# Substitutions in a nanobody against a DUF2188 domain-containing protein

The target was a DUF2188 domain-containing protein from Alphaproteobacteria.

Target sequence: MARALHIVINSMDRWWVDFEGRATGPFETIQQAAVEAQAIARVTARETGRIAEVLAPDASGKYWVVWTSARDGAPKALEFLTGQAA

Starting nanobody binder, numbered sequentially along the chain: EVQLVESGGGLVQPGRSLTLSCAASGFTSRIIQMGWYRQAPGKQRELVAAIIGSLALYADSVKGRFTISRDNAKNSIYLQMNSLRPEDTALYYCARTVLSSSGGITQYWGQGTQVTVSS

Computed backbone of the complex, before any changes:
Amino acid sequence: MARALHIVINSMDRWWVDFEGRATGPFETIQQAAVEAQAIARVTARETGRIAEVLAPDASGKYWVVWTSARDGAPKALEFLTGQAA
Amino acid sequence: EVQLVESGGGLVQPGRSLTLSCAASGFTSRIIQMGWYRQAPGKQRELVAAIIGSLALYADSVKGRFTISRDNAKNSIYLQMNSLRPEDTALYYCARTVLSSSGGITQYWGQGTQVTVSS
Repeated sequence: MARALHIVINSMDRWWVDFEGRATGPFETIQQAAVEAQAIARVTARETGRIAEVLAPDASGKYWVVWTSARDGAPKALEFLTGQAA
Repeated sequence: EVQLVESGGGLVQPGRSLTLSCAASGFTSRIIQMGWYRQAPGKQRELVAAIIGSLALYADSVKGRFTISRDNAKNSIYLQMNSLRPEDTALYYCARTVLSSSGGITQYWGQGTQVTVSS
């Protein structure tokens, strides 16, 4: 099964969650968008049986998987998104 | 080979209209965002219109005057620019942010089309 990818993206100085052509937002912070992306991804995994992932950019604009339904998906997003690894 | 090709730029008088087109080819990746940027001399490049999913977004400076649209069958996006002003003078770029099957996110750019608004 193709993975269900939920993308956190900045546009017009706001944050959005894209899932397969559906945009949810706006959010003021990347953290708010990532939390909502995870909520959406959990529903996707439950309803479709697909592995669902959340992808979000670090400060350099590089994207990472920050949550996945394939494990006990405690979010890694806040630590990563605060620039702790930078 | 991935390409974005802009067209439709030109010299026009204030108050007139132009339509920019951006034809994409060679893309096999999932599209996250498509949009139009502009860069005026001595200024930073700015995003003026974008499509995310089914949602069209605009910078405040162009809202109500510019309209972004897409034609998925022609793999193209358009920017209808009405009521053009001298301050809209810029090099206009289309851009596409895509997701590869490996999870990589990449942004591609066209070479730009010049819009000049002057009497």

All structures were computed, and every effect came from comparing predicted interfaces rather than from measurement.

## Round 1: Leu55 to Phe

Binder Leu55, in CDR2, rested against target Trp16. Swapping in Phe gave a stronger predicted binder, and the substitution was kept. Phe55 retained Trp16 and also reached target Ala23, suggesting that a longer side chain covered this patch better.

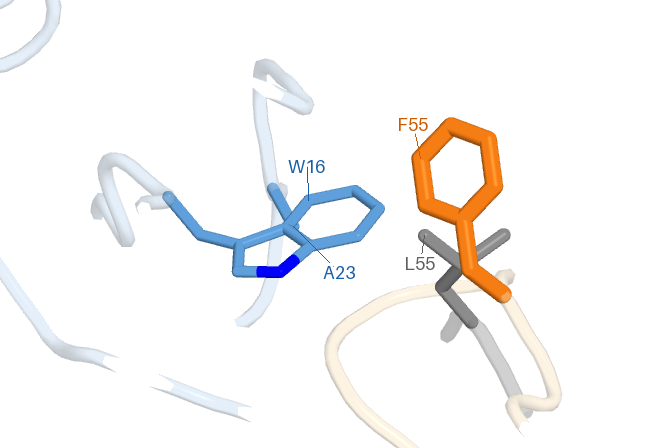
Leu55 to Phe, with the old side chain gray, the new one orange, and target Trp16 and Ala23 blue. Only one of the repeated predictions is pictured each time, with dashes for its possible hydrogen bonds; only those that persist from model to model count as bonds in the text.

## Round 2: Gly103 to Leu

Binder Gly103, in CDR3, only grazed target Leu55. Its substitution with Leu was predicted to enhance affinity and was carried forward. Leu103 made no stable target contact, and binder Leu99 lost target Ile7, so the contacts did not explain the gain.

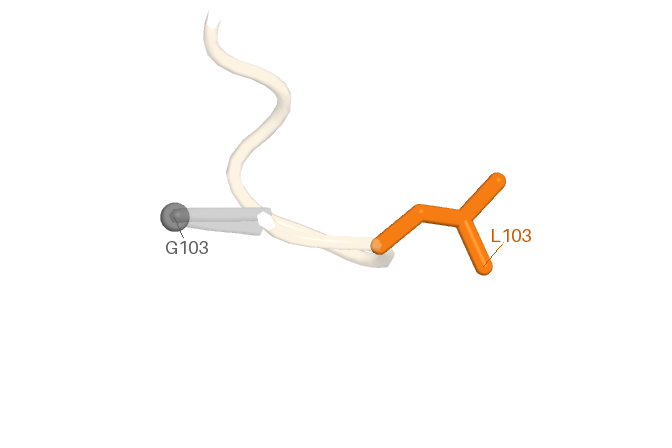
Gly103 to Leu, with the old binder overlaid on the new pose.

## Round 3: Ser54 to Asp

Binder Ser54, in CDR2, had no consistent partner on the target. The prediction flagged Asp as a possible affinity gain, and it joined the best design so far. Asp54 also lacked a consistent partner, leaving the cause unclear.

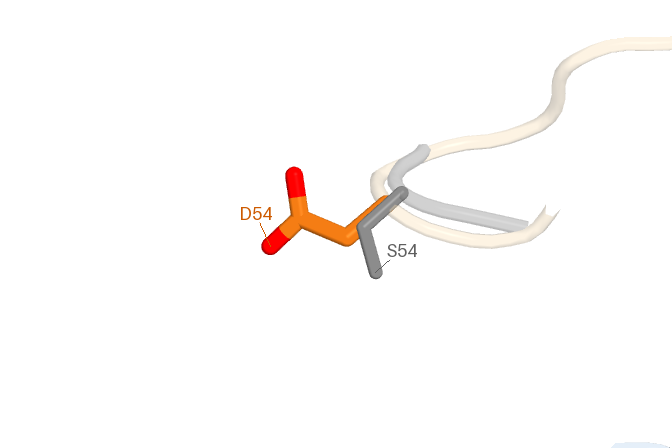
Ser54 to Asp, with no target residue near enough to draw.

## Round 4: Leu57 to Asn

Binder Leu57, in CDR2, lay across target Ser11, Met12 and Trp16. The Asn variant was predicted to perform far worse than the best design so far and was dropped. Asn57 held only Met12, and binder Thr97 lost target Ile9. A polar amide probably suited this largely nonpolar patch poorly.

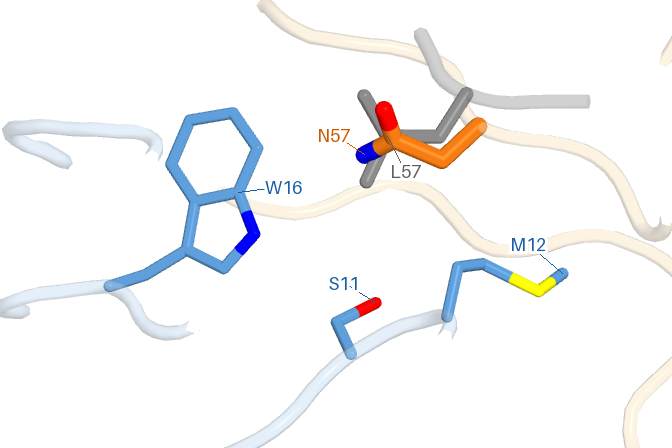
Leu57 to Asn beside target Ser11, Met12 and Trp16.

## Round 5: Leu57 to Met

Binder Leu57, still spanning target Ser11, Met12 and Trp16, was next changed to Met. The computed verdict was a severely impaired binder, so Leu stayed. Met57 kept Ser11 and Trp16 but missed Met12, although binder Leu99 regained target Ile7. Leucine's branched shape apparently mattered as well as its hydrophobicity.

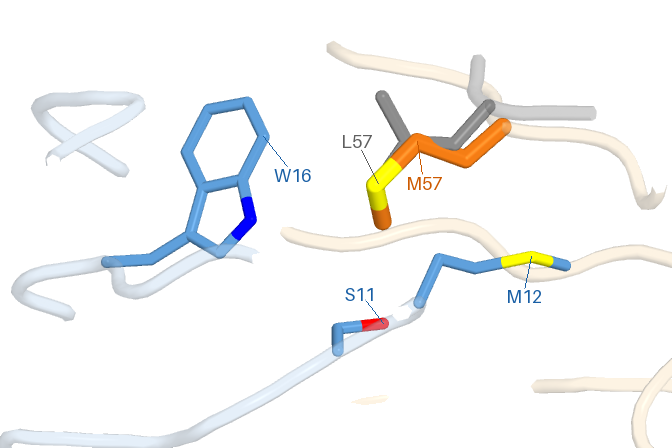
Leu57 to Met beside target Ser11, Met12 and Trp16.

## Round 6: Arg30 to Val

Binder Arg30, in CDR1, formed a salt bridge with target Asp18, hydrogen-bonded to the Leu5 backbone and touched Glu20. Introducing Val brought a steep decline in predicted binding, and Arg was retained. Val30 made no lasting contact, presumably lacking the reach and polar groups needed.

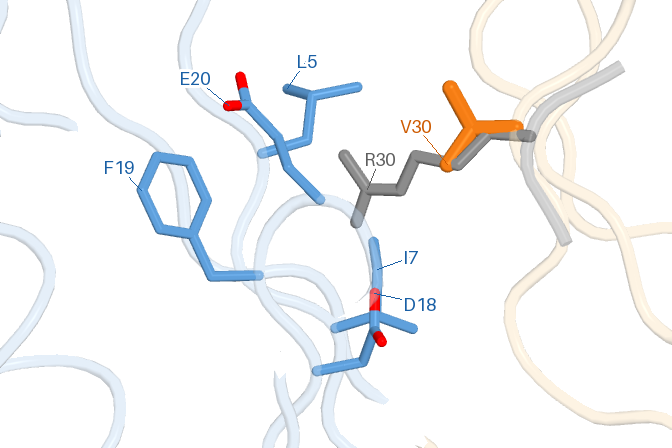
Arg30 to Val near target Leu5, Asp18 and Glu20.

## Round 7: Gly53 to Asp and Tyr58 to Arg

In the binder's CDR2, Gly53 brushed target Gly21 and Ala23, while Tyr58 brushed target Met12. Swapping in Asp53 and Arg58 left a much weaker predicted binder, and neither was kept. The variant could not be placed reliably. Asp53 may have crowded the target, but neither substitution was tested alone.

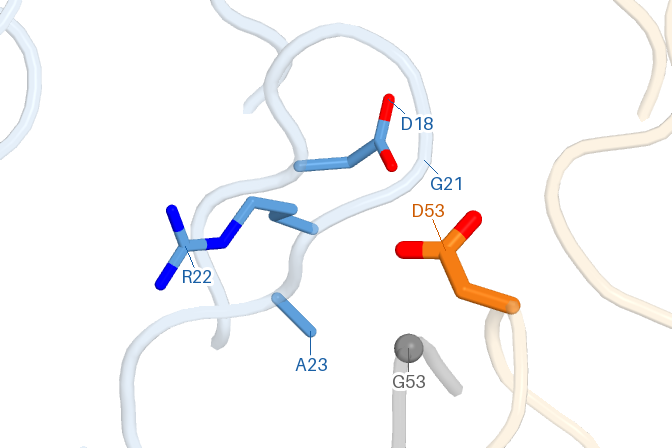
Gly53 to Asp near target Asp18, Gly21, Arg22 and Ala23.

## Round 8: Gln33 to Leu

Binder Gln33, in CDR1, hydrogen-bonded to target Ser11. Substitution with Leu was classed as strongly affinity-reducing in the prediction and was discarded. No dependable binding orientation emerged. A leucine side chain cannot form that hydrogen bond, which plausibly accounted for the loss.

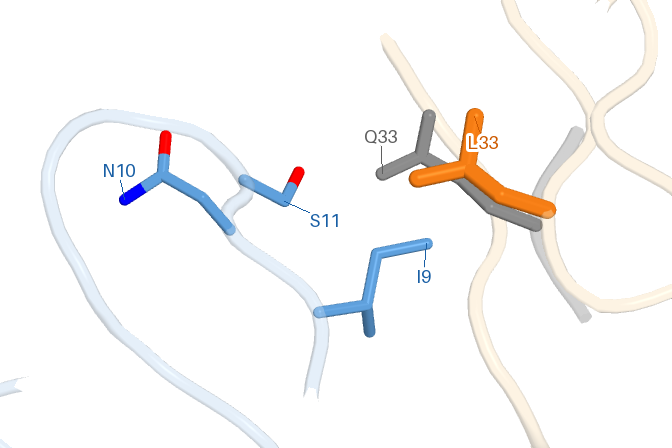
Gln33 to Leu beside target Ile9, Asn10 and Ser11.

## Round 9: Leu57 to Asp and Ile105 to Val

Binder Leu57 covered target Ser11, Met12 and Trp16, while Ile105, in CDR3, met target Ile7 and Tyr63. Changing them to Asp and Val was flagged as a possible loss of predicted affinity, and both were reverted.

Asp57 kept only Met12 but added a salt bridge to target Arg14, and Val105 kept only Tyr63. Binder Arg30 shifted from target Leu5 and Glu20 to Ile7. The salt bridge may have partly offset the lost packing, though the substitutions' effects could not be separated.

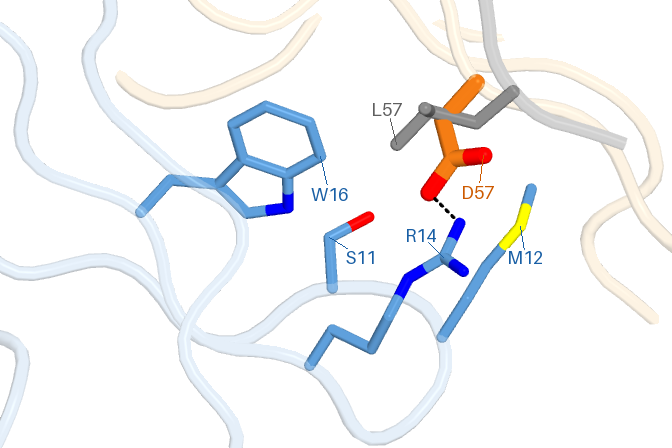
Leu57 to Asp with target Ser11, Met12, Arg14 and Trp16.

## Round 10: Ile32 to Ala

Binder Ile32, in CDR1, sat against target Ile7, Ile9 and Asp18. The Ala variant fared far worse in the prediction than the best design so far and was set aside. Its position on the target was uncertain. A methyl group was probably too small to cover the two target isoleucines.

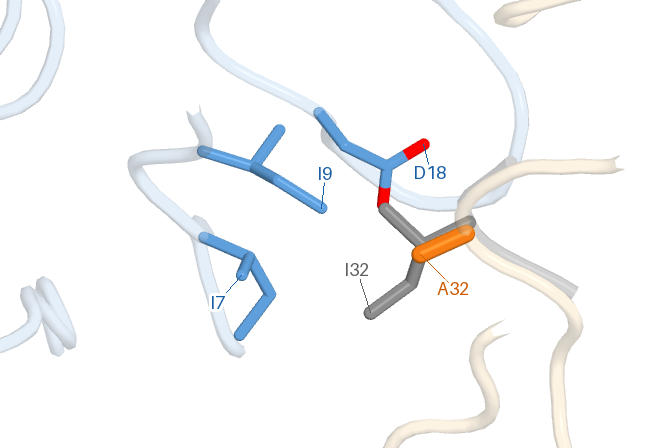
Ile32 to Ala, overlaid on the earlier pose, with target Ile7, Ile9 and Asp18.

## Round 11: Arg30 to Tyr

Binder Arg30, which engaged target Leu5, Asp18 and Glu20, became Tyr. The prediction judged this binder greatly impaired, and Arg remained. Tyr30 touched target Ile7 and hydrogen-bonded to Asp18 and the Glu20 backbone, while binder Thr97 and Ile105 lost target Ile9 and Ile7, respectively. A rigid, neutral ring seemed a poor stand-in for a flexible, charged chain.

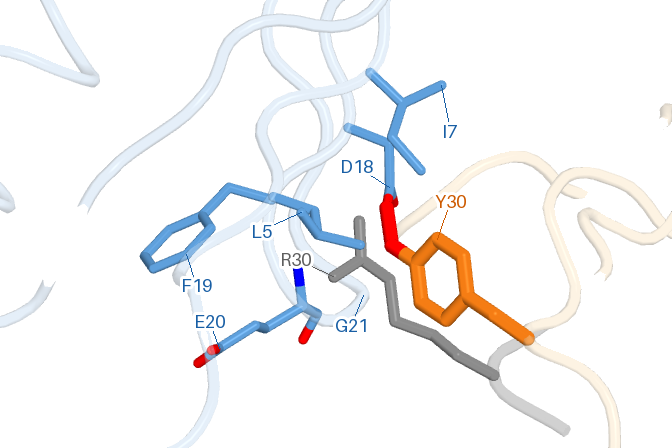
Arg30 to Tyr near target Leu5, Ile7, Asp18 and Glu20.

## Round 12: Gln33 to Ser and Ile105 to Leu

Binder Gln33 hydrogen-bonded to target Ser11, and binder Ile105 contacted target Ile7 and Tyr63. Introducing Ser33 and Leu105 produced a large decline in modelled binding, and the pair was rejected. No reliable complex was obtained. Ser may have been too short, or Leu may have fitted poorly; the round could not distinguish these.

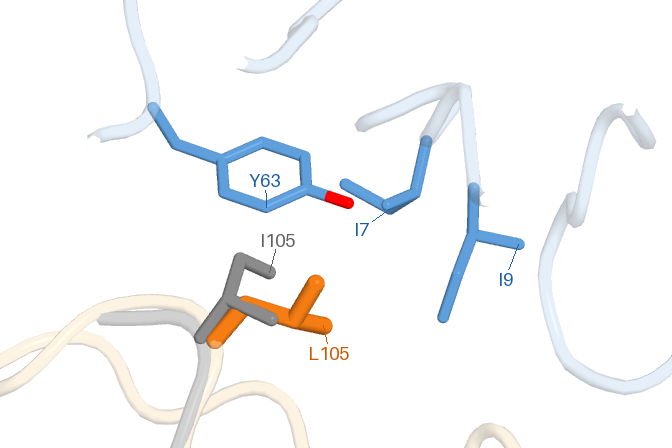
Ile105 to Leu, overlaid on the earlier pose, with target Ile7, Ile9 and Tyr63.

## Round 13: Phe55 to Gly

Binder Phe55 lay against target Trp16 and Ala23. With Gly swapped in, the binder was predicted to end up far weaker, so Phe stayed. The variant's placement was unresolved. Removing the side chain presumably left this patch uncovered and may have loosened CDR2.

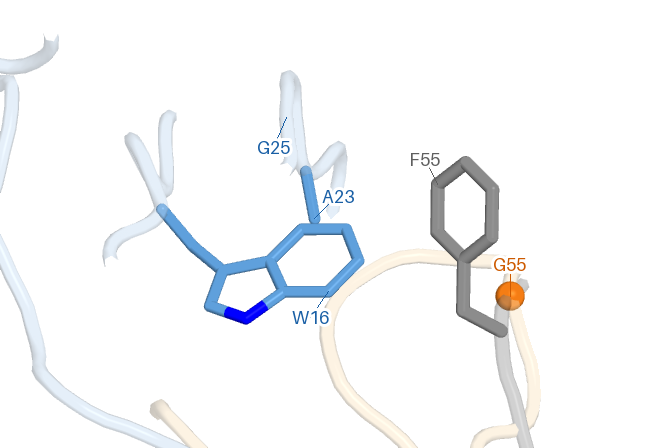
Phe55 to Gly beside target Trp16, Ala23 and Gly25.

## Round 14: Gln33 to Glu and Phe55 to Lys

Binder Gln33, the partner of target Ser11, became Glu, and binder Phe55, over target Trp16 and Ala23, became Lys. The pair was rated affinity-enhancing in the prediction, and both were carried forward.

Glu33 preserved the Ser11 hydrogen bond. Lys55 kept the packing and added a hydrogen bond to the Ala23 backbone. Binder Ile52 gained target Ile9, while binder Arg30 exchanged its polar bonds and Glu20 contact for packing against target Leu5 and Ile7. Lysine's long hydrocarbon stem and polar tip may have suited the site, but neither substitution could be credited alone.

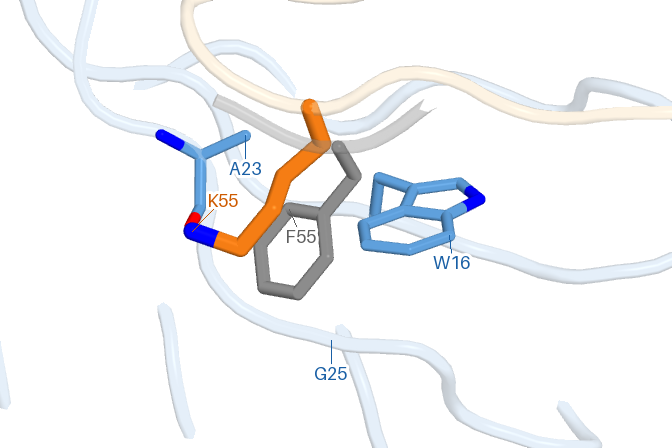
Phe55 to Lys beside target Trp16, Ala23 and Gly25.

## Round 15: Ile32 to Pro

Binder Ile32 rested on target Ile7 and Ile9. Pro was flagged as a possible large loss in computed affinity and was not adopted. Pro32 merely skimmed target Ile7, Ile9 and Asp18. Binder Arg30 lost target Leu5 and Ile7, and binder Leu57 lost target Ser11. Proline's compact ring probably reduced packing and constrained the loop.

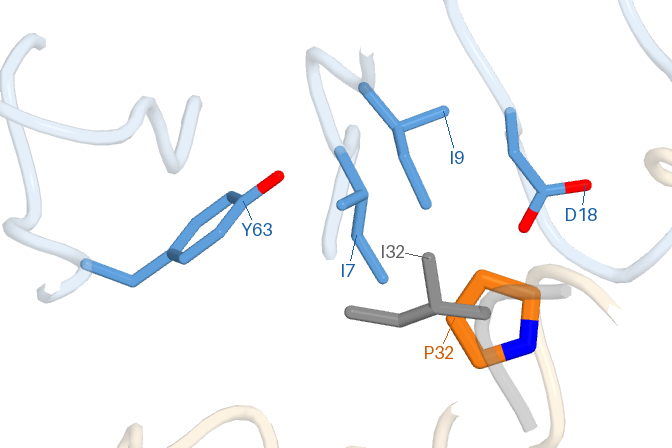
Ile32 to Pro with target Ile7, Ile9, Asp18 and Tyr63.

## Round 16: Thr97 to Arg

Binder Thr97, in CDR3, had no persistent target contact at this stage. The Arg variant was predicted to outperform the best design so far and replaced it. Arg97 hydrogen-bonded to the backbone of target Asn10, probably bridging a gap too wide for Thr. Binder Leu99 gained target Ile7, while binder Ile52 lost target Ser11.

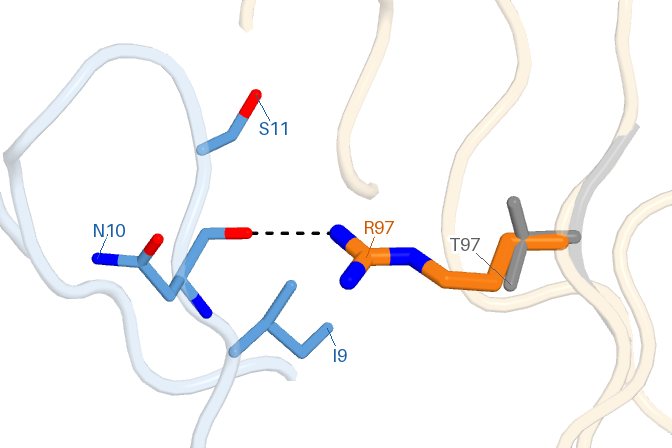
Thr97 to Arg beside target Ile9, Asn10 and Ser11.

## Round 17: Ile32 to Arg

Binder Ile32, now touching target Ile7, Ile9 and Tyr63, was changed to Arg. The modelled verdict was a heavily impaired binder, and Ile was kept. Arg32 made only a backbone hydrogen bond to target Asp18, while binder Ile31 took up target Ile7 and Ile9. The loop apparently rearranged to keep the charge off that hydrophobic surface.

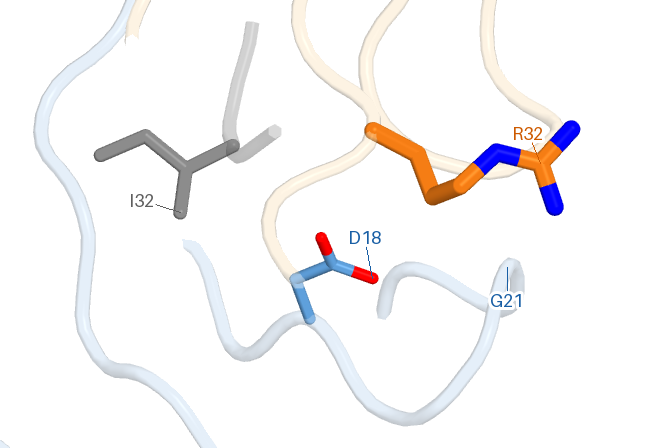
Ile32 to Arg, with the old binder overlaid on the new pose, near target Asp18 and Gly21.

## Round 18: Leu99 to Phe

Binder Leu99, in CDR3, contacted target Ile7 and Tyr63. Introducing Phe led to a sharp fall in expected binding, and Leu remained. Phe99 kept both partners and added target Leu55, and binder Arg30 recovered its bonds to target Leu5 and Asp18. However, binder Ile32, Lys55 and Leu103 lost packing against target Tyr63, Ala23 and Leu55, respectively. The larger ring may have displaced the surrounding interface.

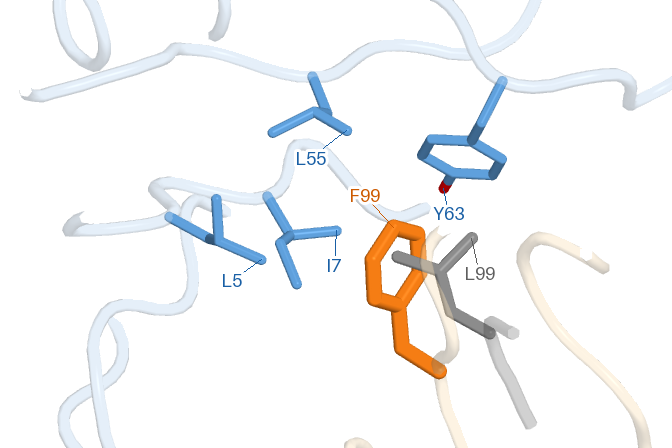
Leu99 to Phe with target Leu5, Ile7, Leu55 and Tyr63.

## The resulting design and what the predictions favored

The best design overall carried Gln33 to Glu, Ser54 to Asp, Leu55 to Lys, Thr97 to Arg and Gly103 to Leu. It was predicted to bind far better than the starting nanobody, with a confidently modelled interface.

Final sequence: EVQLVESGGGLVQPGRSLTLSCAASGFTSRIIEMGWYRQAPGKQRELVAAIIGDKALYADSVKGRFTISRDNAKNSIYLQMNSLRPEDTALYYCARRVLSSSLGITQYWGQGTQVTVSS

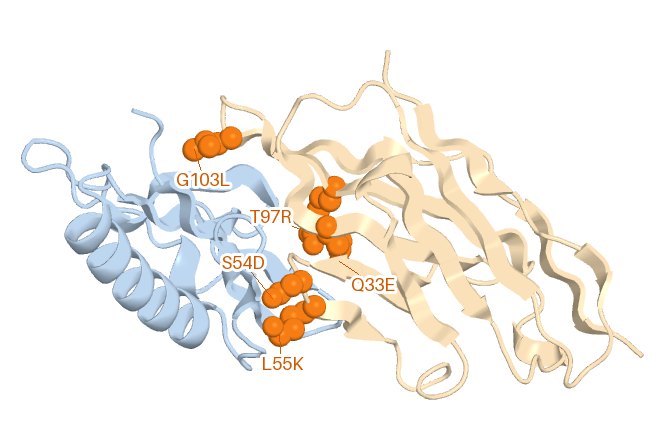
The final complex, with the target pale blue, the binder pale orange and the substituted side chains as orange spheres.

The predictions favored branched aliphatic side chains over the target's nonpolar surfaces. Binder Ile32, Leu99 and Ile105 together covered target Ile7, Ile9 and Tyr63, while binder Leu57 and the unvaried Leu47 and Ile52 covered the region around target Met12 and Trp16. Binder Leu103 ultimately lay against target Leu55, Tyr63 and Trp64, and binder Asp54 hydrogen-bonded to the backbone of target Gly21 and Ala23, although neither did so when introduced.

Around this core, the predictions favored long polar side chains on the binder: Arg at 30, Glu or Gln at 33 for target Ser11, and Arg at 97 for the target Asn10 backbone. Binder position 55 did best with enough length to span target Trp16 and Ala23, as Phe and Lys had. The predictions argued against a small or charged residue at 32, Val or Tyr at 30, Leu at 33, Gly at 55, Phe at 99, and replacing Leu57, even with hydrophobic Met.